The binder covers a largely helical, acid-rich surface of a phage excisionase from Aurantimicrobium; the target sequence may represent just one domain of that protein. All structures and outcomes described here come from computation, not from experiment.

Target sequence: MNDYGSTDLNTDRFLTATEAAELLRVSLTDVHELINSGELQAFQVGSRGPWRIEHDILELFIAEQYENSRRSAMWNNSSLASANNITDF

Starting binder, a 91-residue minibinder: SGRIRRVAIQVLKGMIRQMRKSPRGESPEIKALIERVQRAIERFESDPDLTDEELVRSVFDLYDAIKETDPDLADSLRAHKEILGRAYASN

This is the structural model for those sequences.
Amino acid sequence: MNDYGSTDLNTDRFLTATEAAELLRVSLTDVHELINSGELQAFQVGSRGPWRIEHDILELFIAEQYENSRRSAMWNNSSLASANNITDF
Amino acid sequence: SGRIRRVAIQVLKGMIRQMRKSPRGESPEIKALIERVQRAIERFESDPDLTDEELVRSVFDLYDAIKETDPDLADSLRAHKEILGRAYASN
Repeated sequence: MNDYGSTDLNTDRFLTATEAAELLRVSLTDVHELINSGELQAFQVGSRGPWRIEHDILELFIAEQYENSRRSAMWNNSSLASANNITDF
Repeated sequence: SGRIRRVAIQVLKGMIRQMRKSPRGESPEIKALIERVQRAIERFESDPDLTDEELVRSVFDLYDAIKETDPDLADSLRAHKEILGRAYASN
């Protein structure tokens, strides 16, 4: 119990929205849109304060984006290969 | 800790998103797994007495159930399981 908050903060470093944007190579506006849509989970410090993203949560978001892109590529390849229109002729 | 609970809940929500997007997402088997994961989220959000170990075990049991039903879907969820496992090991 004794180092609850300190351990969480030290081992699960929080990122700012700017840091998340830099890591993802997108604009700060894009990060705010992801947070507002619920795609990227974050919390505000106070009702009007800055956004904070837990590092583990950003990792999860990235893993899901990679998987979504892979699925999209599989879908496109399946569409090209699956229809009798193309592969039969 | 609160961190493990937060990560576990987000992992379960991510599992649901991936299950719904899977080619078999409309099958009765996957729909039943989605309902099980939804109930786990509700339990994680409502039961303050769950320990970090119980949270992690519940997620891993659900992952194993998905793997038994649809191994390709489970492969797409491997990162979800691994992220929670690393968070727990470092806690």

The binder initially lays helices 1 and 4 against this surface. Its R3, R6, R17 and R86 form salt bridges with the target's D56, E54, E64 and E59, respectively. Binder V11, H80 and I83 gather around the target's L60, while binder Q18 and K21 reach the target's N68 and R71. Each round mutates the binder and compares the result with the parent sequence, meaning the best design so far.

## Round 1: L33E

Relative to the parent sequence, L33E makes a predicted binder of about equal strength. Position 33 lies in binder helix 2, where neither leucine nor glutamate keeps steady contact with the target, which probably explains why the added charge matters so little. The mutation is not kept.

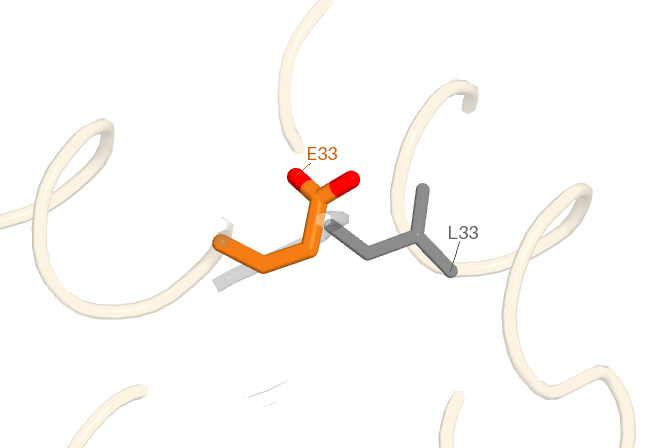
L33E has no target residue near enough to draw; in the close-ups, old side chains are gray, new ones orange and target residues blue. Throughout, dashed lines are the polar contacts of just the one model drawn; the discussion ignores those that don't recur across predictions.

## Round 2: R3L+Q18M+R86T

R3L+Q18M+R86T is expected to weaken the complex. Binder positions 3 and 86 give up their salt bridges to the target's D56 and E59. Methionine at 18 rests against target E67, replacing glutamine's hydrogen bonds to N68 and R71. The binder also shifts, and its H80 loses a hydrogen bond to target E64. Losing these polar partnerships plausibly hurts, though no single mutation can be blamed.

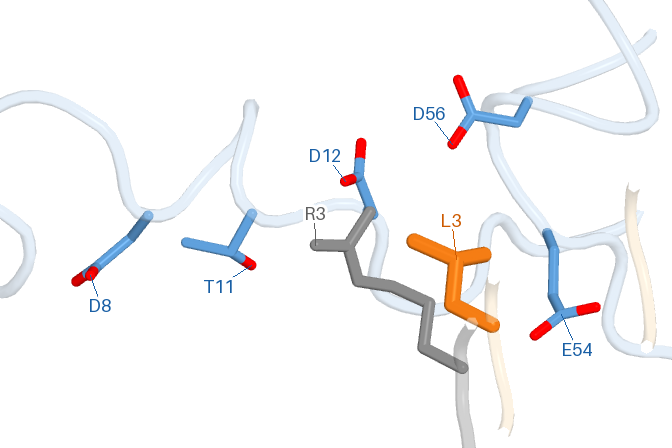
R3L beside target D8, T11, D12, E54 and D56.

## Round 3: G2P+K21R+H80V

Introduced into the binder, G2P+K21R+H80V leaves the predicted affinity about the same. Position 2 stays away from the target. In the binder's loop, R21 keeps the hydrogen bond to target N68 and trades contact with R71 for a salt bridge to E64. V80 still touches target L60 but lacks histidine's hydrogen bond to E64. Gains and losses may cancel, and the parent sequence stays.

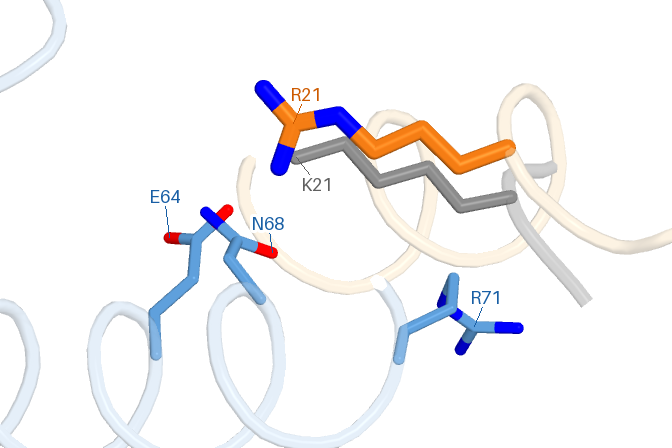
K21R with target E64, N68 and R71.

## Round 4: V11G+G14I+K21P

With V11G+G14I+K21P, predicted binding gets better. On binder helix 1, position 11 nearly lets go of target L60, while position 14, which previously only grazed E64, now presses an isoleucine against both L60 and E64. P21 gives up lysine's contacts with target N68 and R71.

The binder settles differently: its Q10 moves from target Q41 to L60, and its H80 gains contact with A63 and hydrogen-bonds to the backbone of E64. New nonpolar contact at 14 is a plausible contributor, but the mutations are not tested separately. All three enter the parent sequence.

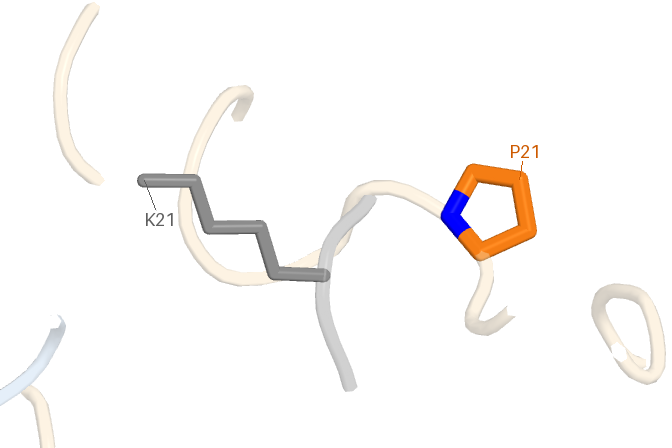
K21P, with the old binder laid onto the new pose and no target residue near enough to draw.

## Round 5: Q18D

Should Q18D be made, recognition of the target is predicted to deteriorate. The binder's glutamine hydrogen-bonds to target N68. Aspartate instead forms a salt bridge with R71, but it also puts negative charge beside E64, and binder R17 loses its bridge to that glutamate. These costs seem to outweigh new hydrogen bonds from binder S76 and H80. A charge has to suit all its neighbors.

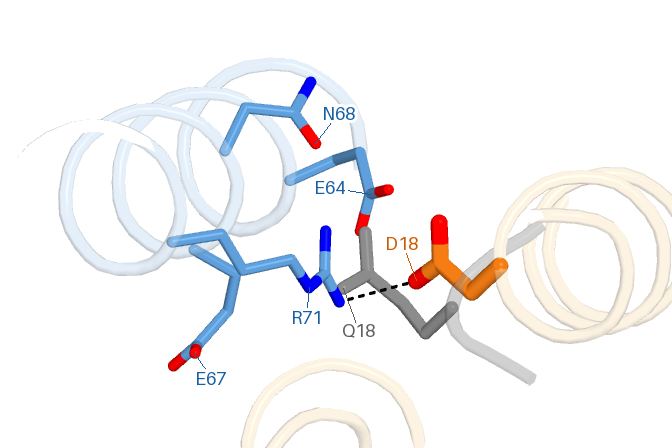
Q18D among target E64, E67, N68 and R71.

## Round 6: A79R

Compared with the parent sequence, A79R gives a roughly equivalent binder in the prediction. The alanine on binder helix 4 only brushes target A63. Arginine makes fuller contact there but finds no salt bridge, so its extra length and charge apparently earn little. Alanine stays.

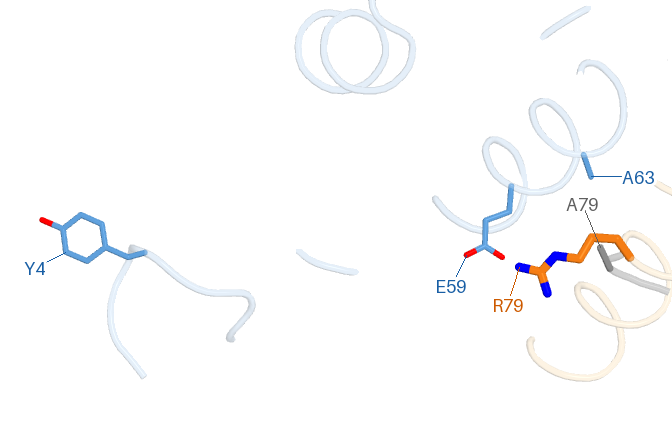
A79R near target Y4, E59 and A63.

## Round 7: R6Q

R6Q is expected to loosen the complex. The arginine on binder helix 1 lies against target E54 and forms a salt bridge with it, whereas the shorter, neutral glutamine only skims I57. Because this mutation comes alone, it is good evidence that the arginine's reach and charge are useful here.

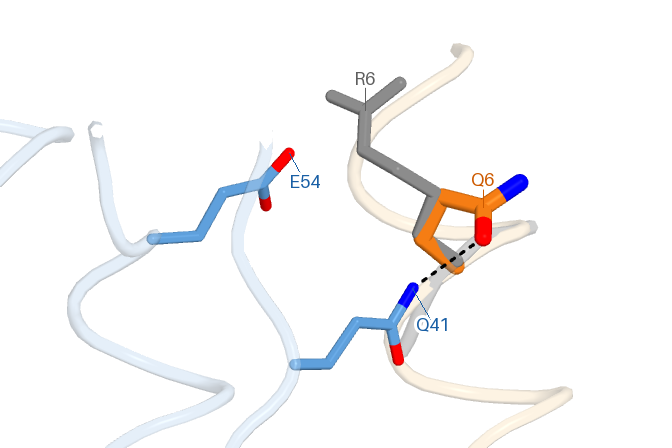
R6Q with target Q41 and E54.

## Round 8: R6E+I14M+R17Y

Introducing R6E+I14M+R17Y severely compromises the predicted affinity. The variant cannot be placed reliably on the target, so its new contacts are unknown. It removes the binder arginines that pair with target E54 and E64, and replaces the isoleucine covering L60. Glutamate at 6 would likely repel E54 in the parent's arrangement, although the other mutations may share responsibility.

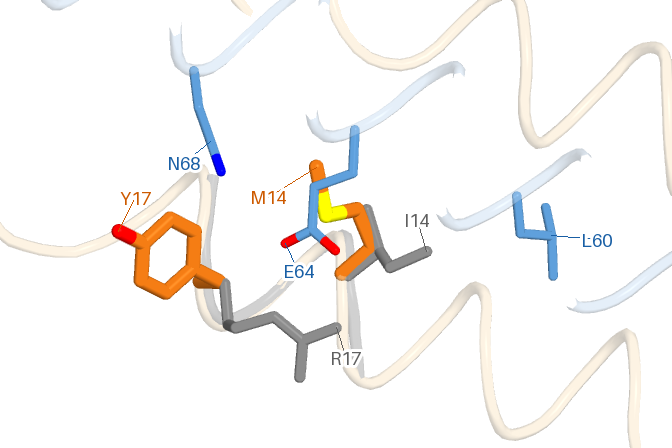
I14M and R17Y, laid onto the earlier design's pose, near target L60, E64 and N68.

## Round 9: Q18W

When it comes to Q18W, modelled binding gets worse. The binder's tryptophan spreads across target E64, E67 and R71, and binder S76 gains a hydrogen bond to R70, but glutamine's hydrogen bond to N68 disappears. As with aspartate, that lost bond may matter. A large aromatic ring seems a poor substitute for an amide among these polar neighbors.

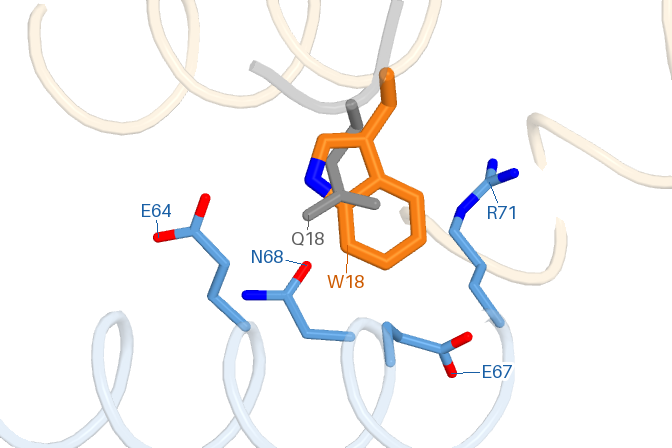
Q18W against target E64, E67, N68 and R71.

## Round 10: I14N+S22I+I83Q

If I14N+S22I+I83Q is made, recognition is predicted to deteriorate sharply, and no dependable bound arrangement emerges. In the parent sequence, binder I14 and I83 both touch target L60, while loop residue S22 has no lasting contact. Turning both isoleucines into polar amides probably strips L60 of its nonpolar partners, though the individual effects cannot be separated.

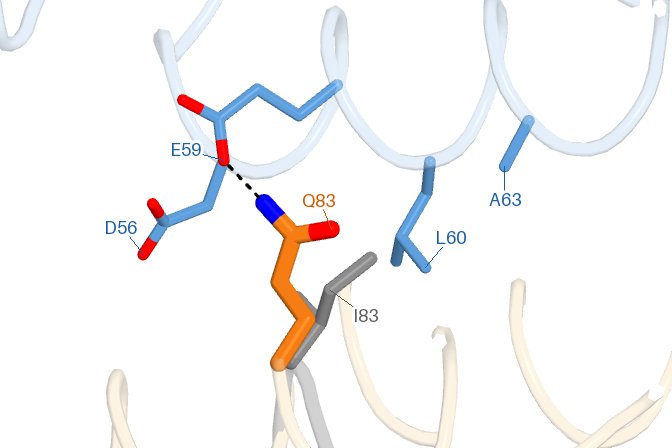
I83Q near target D56, E59, L60 and A63.

## Round 11: R6Y+P23Q+I83T

Relative to the parent sequence, R6Y+P23Q+I83T makes a far poorer predicted binder, whose placement is too uncertain to read. The binder loses the arginine that pairs with target E54, the loop proline that touches W75, and the isoleucine lying against E59 and L60. Round 7 suggests that losing R6 is part of the cost; the smaller, more polar threonine may add to it.

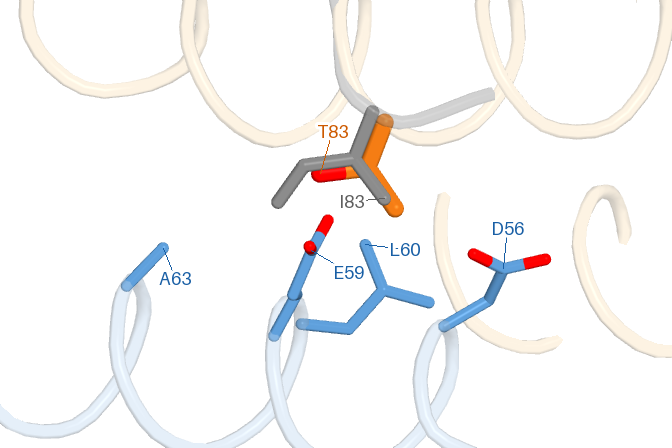
I83T near target D56, E59, L60 and A63.

## Round 12: S76Y

S76Y is expected to weaken the complex. Serine on binder helix 4 sits against target E67, and tyrosine keeps that contact while extending to R70. The contacts do not explain the decline, but they do show that touching more of the target need not help.

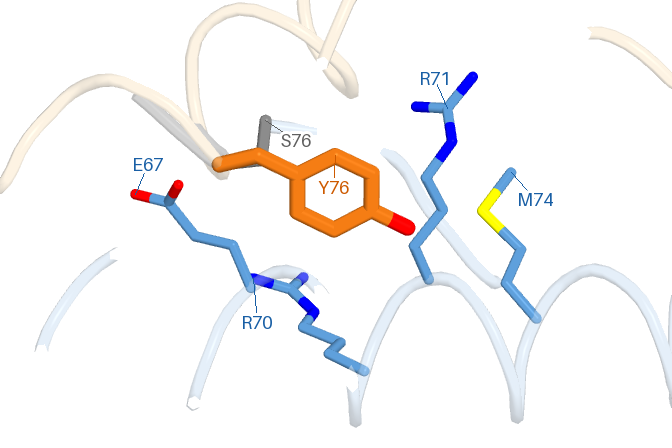
S76Y, with the old binder laid onto the new pose, beside target E67, R70, R71 and M74.

## Round 13: Q10N+A79V+I83F

Introduced together, Q10N+A79V+I83F greatly reduces the predicted affinity and leaves no trustworthy model of the complex. Asparagine shortens the binder side chain that reaches target I57 and L60. Valine adds bulk near A63, and phenylalanine replaces the isoleucine against E59 and L60. Lost reach on helix 1 or crowding on helix 4 could each be responsible.

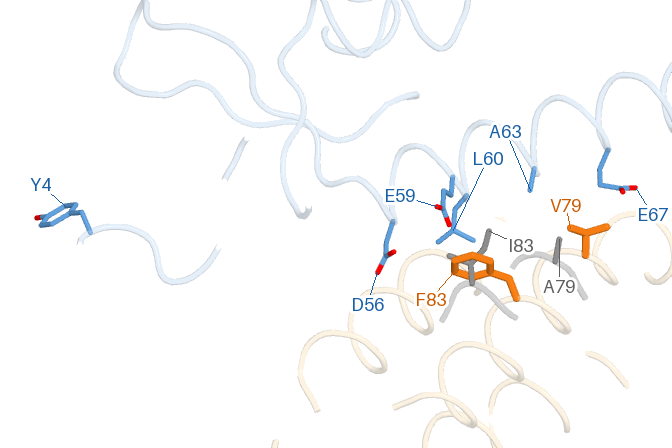
I83F and A79V near target Y4, D56, E59, L60, A63 and E67.

## Round 14: I14F

With I14F, computed binding gets much worse. The binder's isoleucine touches target L60 and E64, but phenylalanine leaves L60 and lies against E64 and E67. Binder H80 also loses its contact with A63 and its hydrogen bond to the E64 backbone. Both side chains are hydrophobic, so shape is the likely issue: the ring appears unable to fit where the compact isoleucine does.

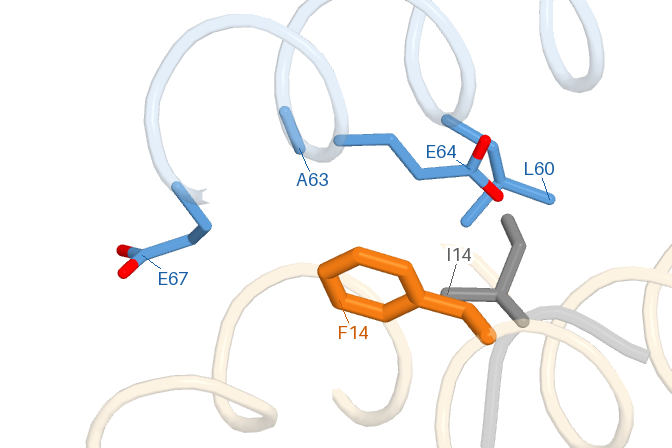
I14F with target L60, A63, E64 and E67.

## Round 15: Q10Y

Should Q10Y be made, recognition is predicted to improve. Glutamine on binder helix 1 touches target I57 and L60. Tyrosine keeps both, adds F61, E39 and Q41, and hydrogen-bonds to the backbone of E39. This site seems to suit a ring with a polar tip, offering nonpolar side chains next to an available loop backbone.

Elsewhere, binder R6 gains a backbone hydrogen bond with target Q41, R17 bonds to the E39 backbone, and Q18 bonds to E64. Q10Y joins the parent sequence.

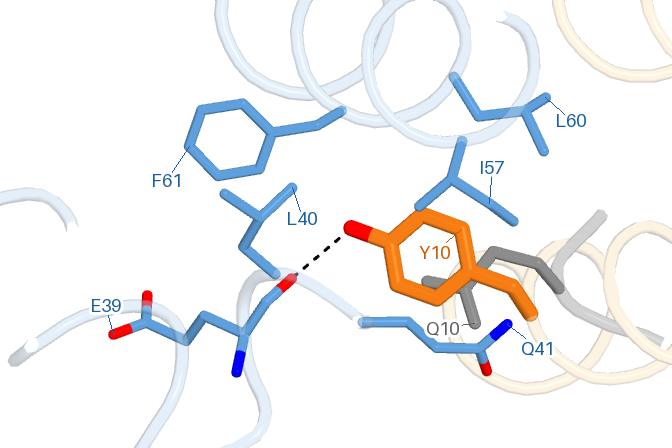
Q10Y among target E39, L40, Q41, I57, L60 and F61.

## Round 16: R6F+I14M+Q18H

Against the updated parent sequence, R6F+I14M+Q18H makes a much poorer predicted binder, with no reliable placement on the target. It removes the binder's salt bridge to target E54, alters the side chain covering L60, and replaces the glutamine bonded to E64, N68 and R71. Each position has proved sensitive alone, but their shares here are unknown. The parent sequence stays.

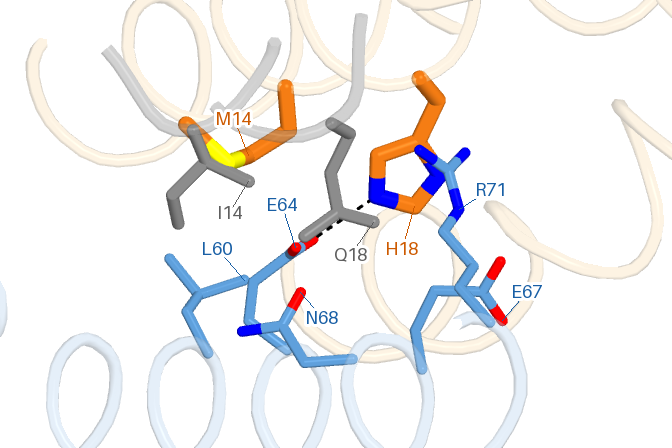
Q18H and I14M near target L60, E64, E67, N68 and R71.

## The final design

The best design overall carries V11G+G14I+K21P from round 4 and Q10Y from round 15. It is predicted to bind far better than the starting binder, and its interface is modelled with confidence.

Final sequence: SGRIRRVAIYGLKIMIRQMRPSPRGESPEIKALIERVQRAIERFESDPDLTDEELVRSVFDLYDAIKETDPDLADSLRAHKEILGRAYASN

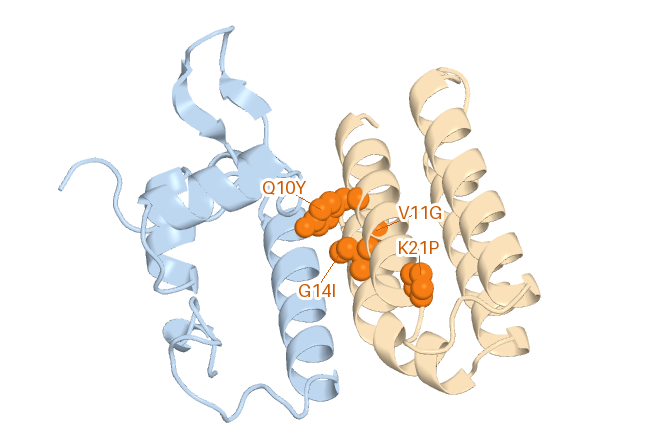
The whole final complex, with the target pale blue, the binder pale orange and the side chains that differ from the start as orange spheres.

## What this target wants

The predictions favor a close-fitting nonpolar center around the target's L60. On the binder, that means tyrosine at 10, reaching target I57, F61 and the E39 backbone, and a compact isoleucine at 14, in a design that also carries G11 and P21. Binder H80 and I83 complete this center from helix 4. Every variant replacing I83 fares far worse, though always alongside other mutations.

Around the center, the predictions favor binder arginines facing target acids: R6 with E54 has the most direct support, while R3 with D56, R17 with E64 and R86 with E59 are replaced only in combinations. Binder position 18 does best as a neutral glutamine, hydrogen-bonding to target E64, N68 and R71.

The modelled results argue against removing the arginine at binder position 6, placing an acid at 18 beside target E64, or introducing phenylalanine at 14, tryptophan at 18 or tyrosine at 76. Extra bulk appears to pay when its shape and polar groups match the target surface beneath it.